Mutations in a nanobody designed against a multidrug transporter activation protein

Target, the Solibacillus protein or possibly one domain of it: MYSIGEFSKKTGITIRTLRYYGEKGLLKPARISEGGQRYYNDANIITVQKIVTFKYLDYSLEEIKELLKKDDSLLQSLEHQKLQLLKKKKQLEQMLATIDTAIHIHQGNIAVDSTTLLLVIHSLLTEDAQKDYLRQYISEPLIERIYNFLDINFIEINRRYIESLHEIKQAYQAPPEDTMLKELIERLFSIIPQELTKSIAQEFEKHATVDFDNWLFAIPLTSEEENWLLEQAARLNILEEVIT

Starting nanobody: EVQLVESGGGLVQPGGSLRLSCAASGRTGSIGFMAWFRQAPGQEREFVAGIRLKDDLLLYADSVRGRFTNSRDNSKNTLYLQMNSLRAEDTAVYYCAASNSDSLFALLFLPGLLYWGQGTLVTVSS

Predicted complex (target, then binder):
């Protein structure tokens, strides 16, 4: 039998956390004294080991509570959890690649705008929400085509996006000649192939005004930079190619 | 489905004025951006003027800035192009167009001018 303090020292779990597990019904002490003191046994060590393992596997406390009751459902739960962990692994690999791209651009003496970098990372974190939003307007096969294209070309697309937005912000402050400015704007507008963007537009045609959620699809430009960019695209006759 | 019908084209002398109209009908609630384009014989189609419907942001090609004015009448779903100080190089078929998108994200990554009118001819000749 271990007191809560002895059990905390033995398991590395704080006294506060052990009390919390008791309150949530995940870990019942083996005995409670008349004074309300909690005592734990070796079976409680095994239960804590399971809880720690399930938390490391990224289960919620409610899921852990159910798993502790039902041994015979563990394999199916592990199969689903494997898919969730693989998804997180992919997100982490993409975040590392994004950070590496930003470091490489910076070493090439091009400043990386921190807002742009953070919004690219935010987009990776919100990919499921983006797909859920798009399902209101476009088919699942088209969503898969878009995101497969983004995954296969991930490093190049992110490099082009980061570099193009930096160049556009510089052009806003000090506009180059029209030939160069047109090229910069066309590079930004062409990151996604027009075949994909036209397919998306055709499916969106069936719906009322599409209001893109700035939380999910933000562009790291101020309103002044956006309006300026639209004016330049209009003036340079780029909008016809992009919009159509 | 949105339908766009242009009117107001015609023959005018240099320095004269014309007012084009574009009447939109159908599911006009899907429109986020409306514009005028023009195409002269043997030339690429070019942007003339546009308006973003959520805030009435006005966009103009350099060749028409200061001479042409876009406006609209929301009660009639009608876009107007007032063309002043007309020049021979303004001779073209003028098209009304609409897009279901008004955000920069959509224009960059999800673009679509989905609807075009049939066009109206403007001839500037002495």
């Amino acid at each position: 039998m271990y007191s809560i303090g002895e059990f905390s020292k033995k398991t590395g779990i704080t006294i506060r956390t052990l009390r919390y597990y008791g309150e949530k019904g995940l870990l019942k002490p083996a005995r409670i004294s008349e004074g309300g003191q909690r005592y734990y046994n070796d079976a409680n060590i095994i239960t804590v080991q399971k809880i720690v393992t399930f938390k490391y596997l990224d289960y919620s406390l409610e899921e852990i509570k159910e798993l502790l009751k039902k041994d015979d459902s563990l394999l199916q739960s592990l199969e689903h959890q494997k898919l969730q962990l693989l998804k997180k692994k992919k997100q982490l690999e993409q975040m590392l690649a994004t950070i590496d791209t930003a470091i490489h651009i910076h070493q090439g003496n091009i400043a990386v705008d921190s807002t742009t970098l953070l919004l690219v990372i935010h987009s990776l974190l919100t990919e499921d929400a983006q797909k859920d939003y798009l399902r209101q307007y476009i088919s699942e096969p088209l969503i898969e085509r878009i995101y497969n294209f983004l995954d296969i070309n991930f490093i190049e697309i992110n490099r082009r996006y980061i570099e193009s937005l930096h160049e556009i912000k510089q052009a806003y402050q000090a506009p180059p000649e029209d030939t160069m400015l047109k090229e910069l704007i066309e590079r930004l507008f062409s990151i996604i192939p027009q075949e994909l963007t036209k397919s998306i537009a055709q499916e969106f045609e069936k719906h009322a005004t599409v209001d893109f959620d700035n939380w999910l699809f933000a562009i790291p430009l101020t309103s002044e930079e956006e309006n300026w960019l639209l004016e330049q695209a209009a003036r340079l006759n780029i909008l016809e190619e992009v919009i159509t | 489905e949105v339908q766009l019908v242009e009117s107001g084209g015609g023959l005018v002398q240099p320095g004269g004025s014309l007012r084009l109209s574009c009447a939109a009908s159908g599911r006009t609630g899907s429109i986020g951006f409306m514009a005028w384009f023009r195409q002269a014989p043997g030339q690429e189609r070019e942007f003339v003027a546009g308006i973003r419907l959520k805030d009435d942001l006005l966009l103009y090609a350099d060749s028409v800035r200061g001479r042409f004015t876009n406006s609209r009448d929301n009660s009639k779903n009608t876009l107007y192009l007032q063309m002043n100080s007309l020049r021979a190089e303004d001779t073209a078929v003028y098209y009304c167009a609409a897009s279901n998108s008004d955000s920069l994200f959509a224009l960059l990554f999800l673009p679509g001018l989905l609807y075009w009118g049939q066009g109206t001819l403007v001839t500037v000749s002495s």

The site was largely helical. The nanobody's CDR3 lay against hydrophobic target residues including F189, I200, F212 and I219, while CDR2 and the framework met the stretch from N227 to T244. Numbering is sequential along each chain rather than by an antibody scheme, and residues numbered above 126 always belong to the target. All structures and outcomes here were computed, and none was checked by experiment. Each mutant was built on and compared with the baseline, the best design up to that point.

The first mutant combined F33W, L57I and S103E, where F33 had packed on target I243, L57 had met N227 and S103 had grazed F212. Carrying these mutations, the modelled complex appeared less stable than the baseline. The nanobody shifted: W33 moved to L230, I57 only brushed N227, and E103 rested on F212. Placing a carboxylate near target E226 may have contributed.

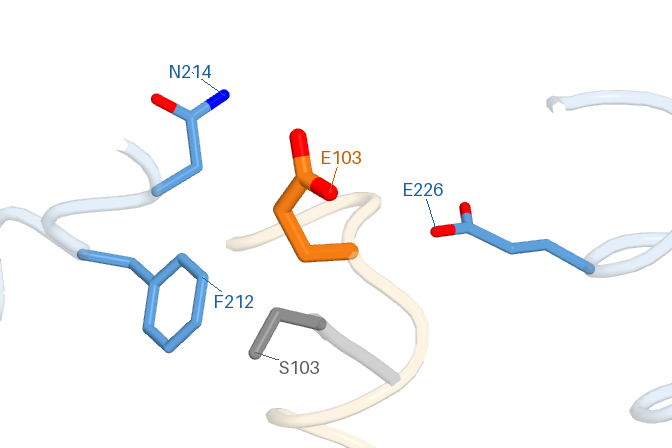
S103E near target F212, N214 and E226, with the old side chain gray, the new one orange and target residues blue. Each close-up shows one of several predicted models, with close polar atoms joined by dashes; some don't hold up in repeat predictions, and the text doesn't count them.

L108I and L113Y altered a leucine on target F189 and another that packed and backbone-bonded with I243. With both in place, predicted binding was about the same as the baseline's, and neither was kept. I108 reached L188 as well as F189, while Y113 lost the backbone bond and made only glancing contacts, so the effects may have cancelled.

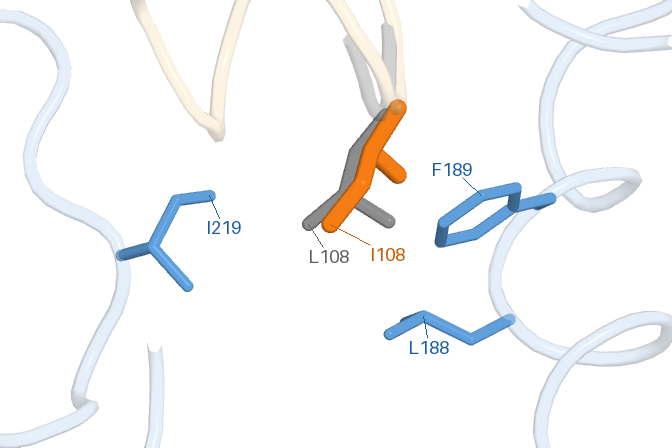
L108I with target L188, F189 and I219.

L59D and L114R put charges where leucines had touched target L230 and E231, and E205, respectively. By the prediction, the pair was a large loss for binding. No reliable pose emerged to explain it, though aspartate would plausibly suit neither hydrophobic L230 nor acidic E231.

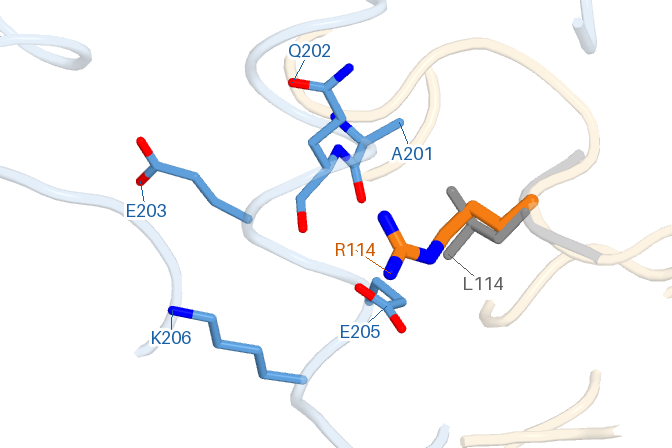
L114R, laid onto the baseline pose, near target E203, E205 and K206.

L108W, L110F and P111L enlarged residues that had contacted target F189, I200 and F212, and V242 and I243, respectively. The modelled complex appeared as stable as the baseline, which was retained. W108 stayed on F189, F110 met F204, and L111 made only light contact. Binder F105 lost F217 and F109 lost I219, suggesting that the added bulk merely redistributed the packing.

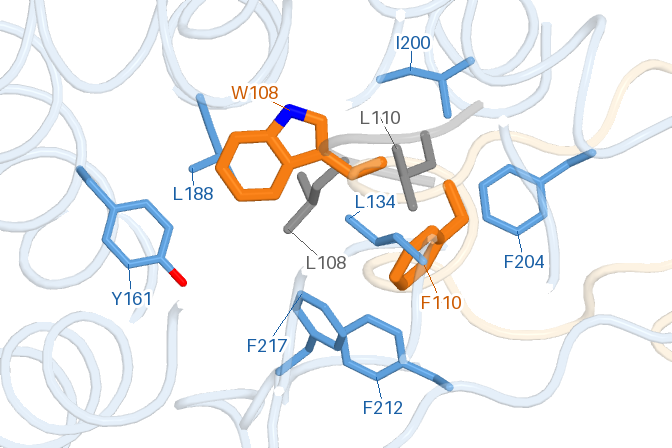
L108W and L110F amid target L188, I200, F204 and F212.

F105W enlarged a ring lying on target F212, F217 and I219. With it in place, predicted binding was essentially unchanged, and it was not adopted. W105 kept F212 and I219 but not F217. Binder N100 gained a hydrogen bond to the H207 backbone while other CDR3 contacts lapsed, apparently an even exchange.

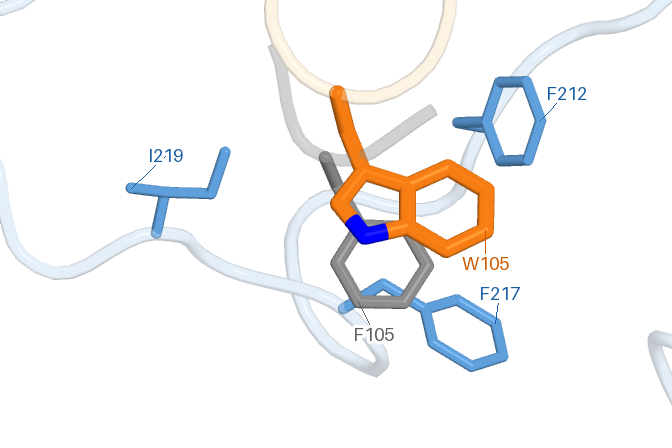
F105W with target F212, F217 and I219.

L57A and P111I replaced the leucine on target N227 and the proline on V242 and I243. The combination was a predicted loss for binding. A57 had no stable contact, I111 moved to F204 and F212, and binder F109 left I219. Either the shortened side chain or the rearranged loop could have been responsible.

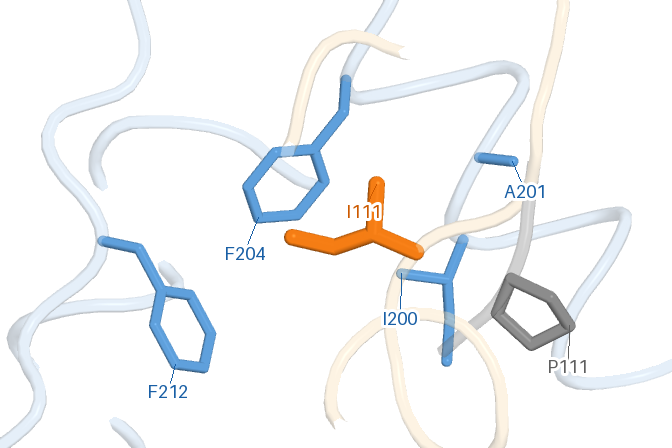
P111I near target I200, F204 and F212, with the old binder laid onto the new pose.

L59V, F105G and L110F changed the leucine on target L230 and E231, the ring on F212, F217 and I219, and the leucine on I200 and F212. Carrying them, the modelled complex appeared more stable, and this mutant became the baseline. In a shifted pose, V59 added A234, the G105 backbone hydrogen-bonded to E226, and F110 settled among Y133, L134, F204, F212 and F217. Since L110F had brought no gain in the earlier combination, removing the ring at 105 may have opened this aromatic pocket to it.

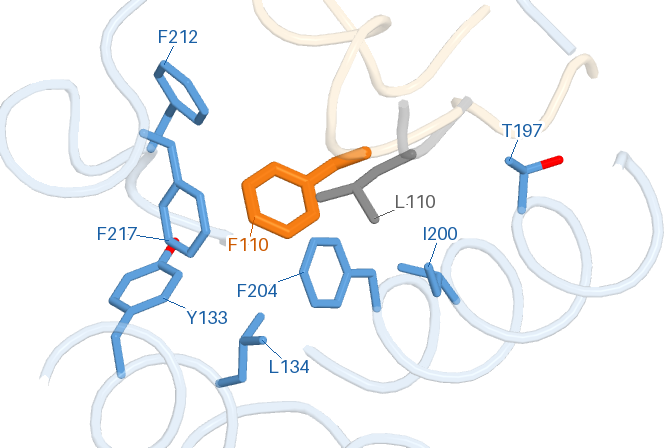
L110F among target Y133, L134, F204, F212 and F217.

G29K, F110S and P111D changed a glycine with no lasting contact, the ring in that pocket, and a proline now on target T197, I200 and A201. With these in place, predicted binding was far weaker, and no dependable pose was found. Emptying the pocket and bringing a charge to a mostly nonpolar surface were both plausible causes.

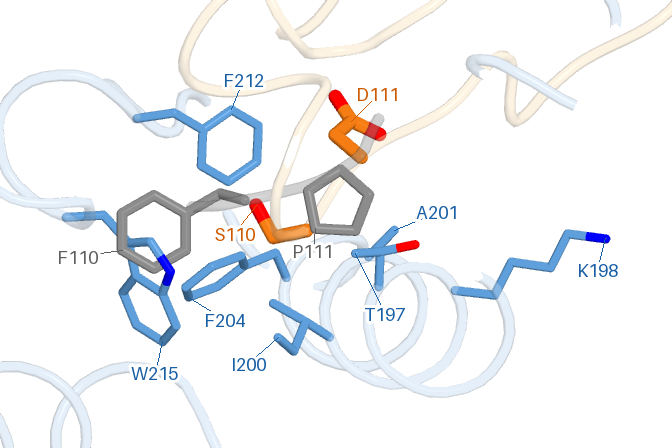
F110S and P111D near target T197, I200, A201, F204 and F212.

V59L restored leucine against target L230, E231 and A234, and P111G removed the proline from T197, I200 and A201. The pair was a predicted gain for binding and was carried forward. L59 extended to L239. G111 made little contact itself, but neighbouring F110 gained packing on I200 and a backbone hydrogen bond with A201, perhaps because glycine let the loop sit closer.

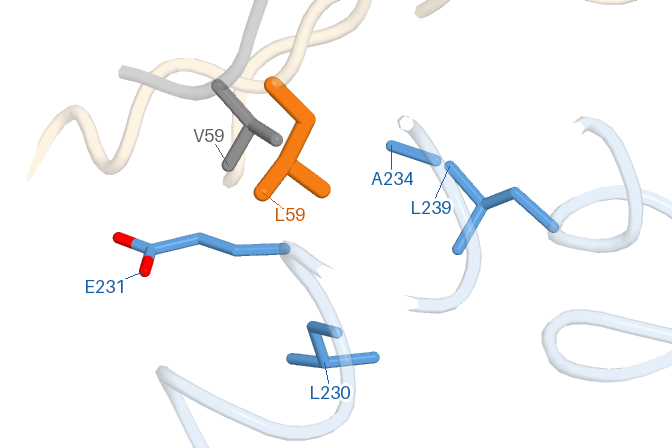
V59L with target L230, E231, A234 and L239.

G29S added a small polar side chain at a CDR1 position with no steady partner. The modelled complex appeared as stable as the baseline, so glycine stayed. S29 likewise found no partner, which probably explains the indifference.

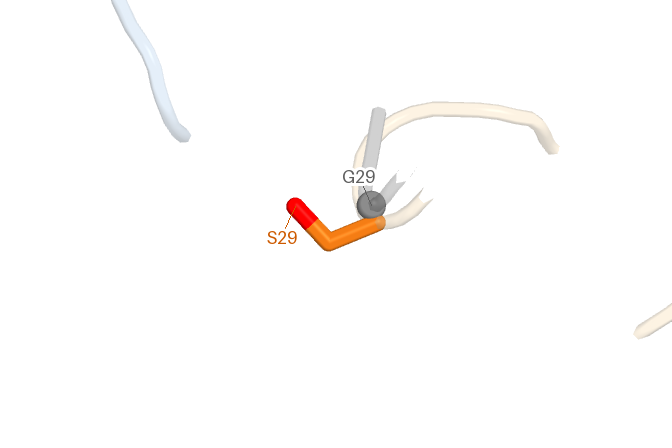
G29S, with no target residue close enough to be drawn.

F33Y added a hydroxyl to the ring on target L239 and I243. With it in place, predicted binding was about the same, and the baseline stood. Y33 kept I243, lost L239 and formed no hydrogen bond, so the hydroxyl seemed to offer nothing.

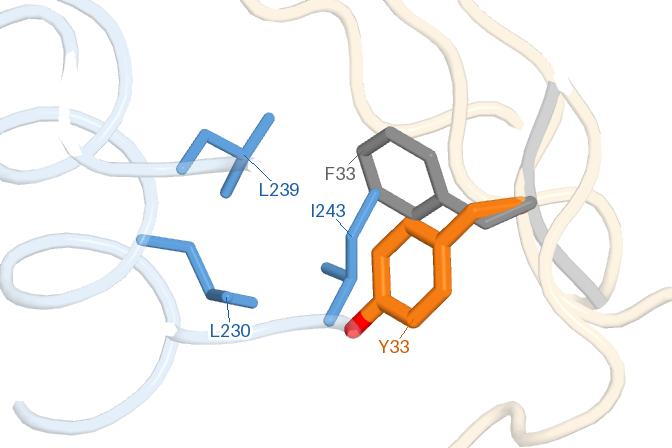
F33Y with target L230, L239 and I243.

R27D, L108E and Y115F were tested together. R27 had formed a salt bridge and a backbone-directed hydrogen bond with target E205, Y115 had also hydrogen-bonded to E205, and L108 had packed on L188, F189 and I219. The set was a large predicted loss for binding. D27 kept only A208, E108 only F189, and F115 no steady contact. Losing these bonds to E205 and charging a hydrophobic contact probably both mattered.

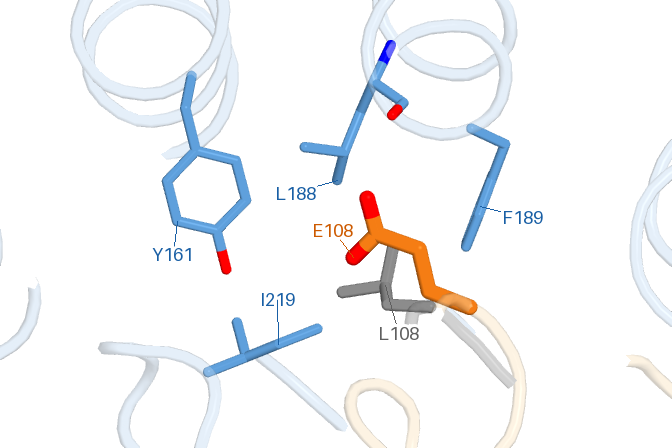
L108E near target Y161, L188, F189 and I219.

L57Y and L59F placed rings where leucines had met target N227 and the patch of L230, E231, A234 and L239. Carrying both, the modelled complex appeared as stable as the baseline, and neither was retained. Y57 added L230 and a hydrogen bond to E231, while F59 kept the nonpolar partners but lost E231. The contacts did not explain the lack of improvement.

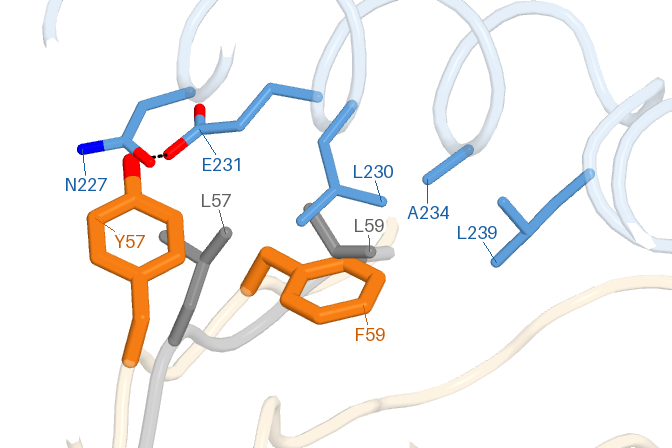
L57Y and L59F along target N227, L230, E231, A234 and L239.

S103N lengthened a serine that had only skimmed target F212 and E226. With it in place, predicted binding was stronger, and this mutant became the baseline. N103 packed on F212 and hydrogen-bonded to N214, while binder L108 gained Y161 and F109 gained I192, although some other packing was lost. A neutral amide seemed to suit this polar edge of the aromatic patch.

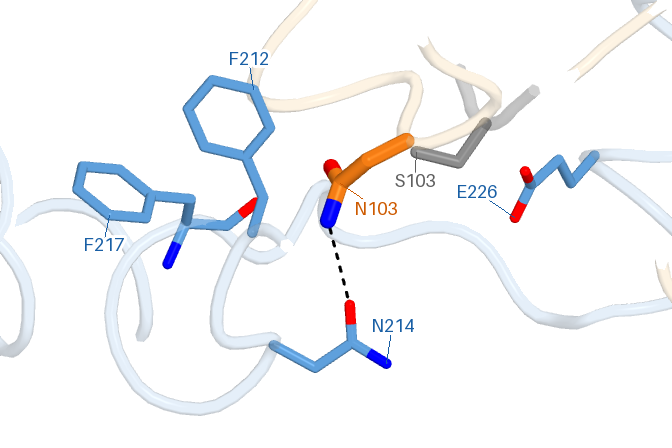
S103N with target F212, N214, F217 and E226.

L59R and N103V replaced the leucine on target L230, E231 and L239 and the asparagine bonded to N214. The pair was a large predicted loss for binding. The pose moved, and R59 reached W228 and formed a salt bridge with E231 but left L230 and L239. V103 kept F212 without the hydrogen bond. The new ion pair apparently could not compensate.

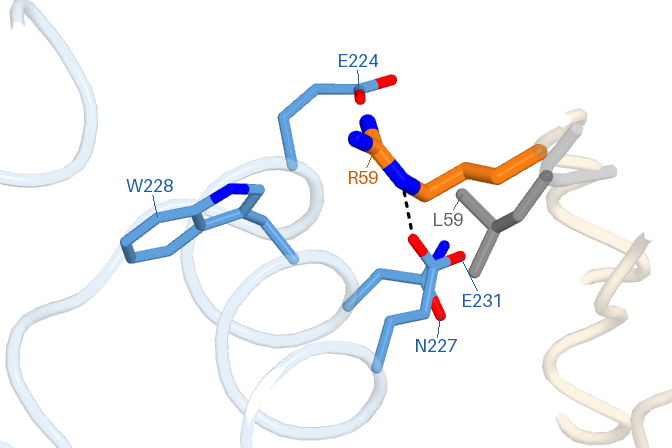
L59R near target N227, W228 and E231, with the old binder laid onto the new pose.

S99E, A106R and L107V changed a serine grazing target I243, an alanine on F212 and a leucine on I243. Carrying them, the modelled complex appeared less stable than the baseline. E99 remained marginal, R106 added V210 and V107 added T244, but binder N103 lost its bond to N214, and F33 and L57 left L230. These indirect losses may have outweighed the additions.

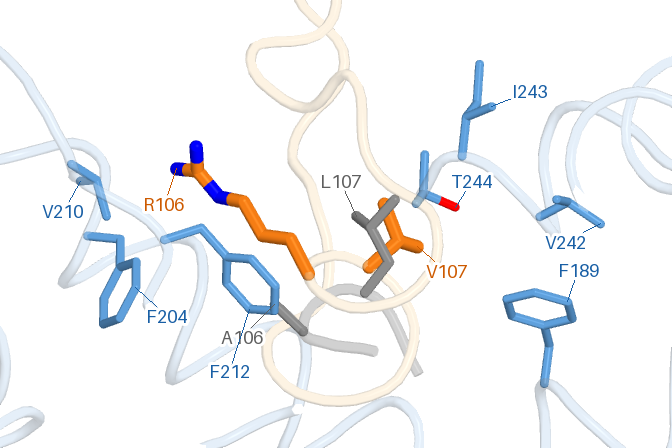
A106R and L107V near target V210, F212, I243 and T244.

The best design overall carried S103N, F105G, L110F and P111G, with position 59 back at leucine. Its interface was modelled with confidence, and its predicted binding was far stronger than the starting nanobody's.

Final sequence: EVQLVESGGGLVQPGGSLRLSCAASGRTGSIGFMAWFRQAPGQEREFVAGIRLKDDLLLYADSVRGRFTNSRDNSKNTLYLQMNSLRAEDTAVYYCAASNSDNLGALLFFGGLLYWGQGTLVTVSS

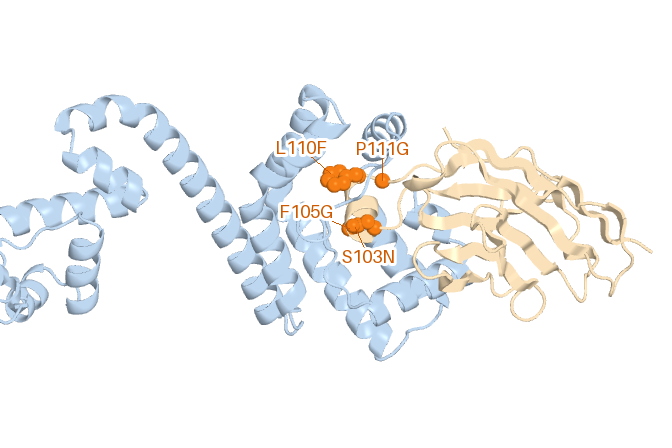
The final complex, with the target pale blue, the binder pale orange and side chains that differ from the start as orange spheres.

Against this target, the predictions favored a hydrophobic CDR3 with phenylalanine at 110 among target L134, I200, F204, F212 and F217, accompanied by glycines at 105 and 111. They also favored a nonpolar side chain at 108 against L188 and F189, and leucine or a similar hydrophobe at 59 against L230 and L239. Polar contacts complemented this packing, with binder N103 bonded to N214, R27 and Y115 beside E205, and the unvaried R45, R52 and D62 paired with E240, E226 and R235. Among the adopted mutations, only S103N was tested alone.

Extra aromatic bulk at 33, 57, 59, 105 or 108 brought no predicted gain. The predictions argued most strongly against charges at 59, 108 or 111 and against losing the ring at 110 or the partners of E205, although each of those changes came in combination with others.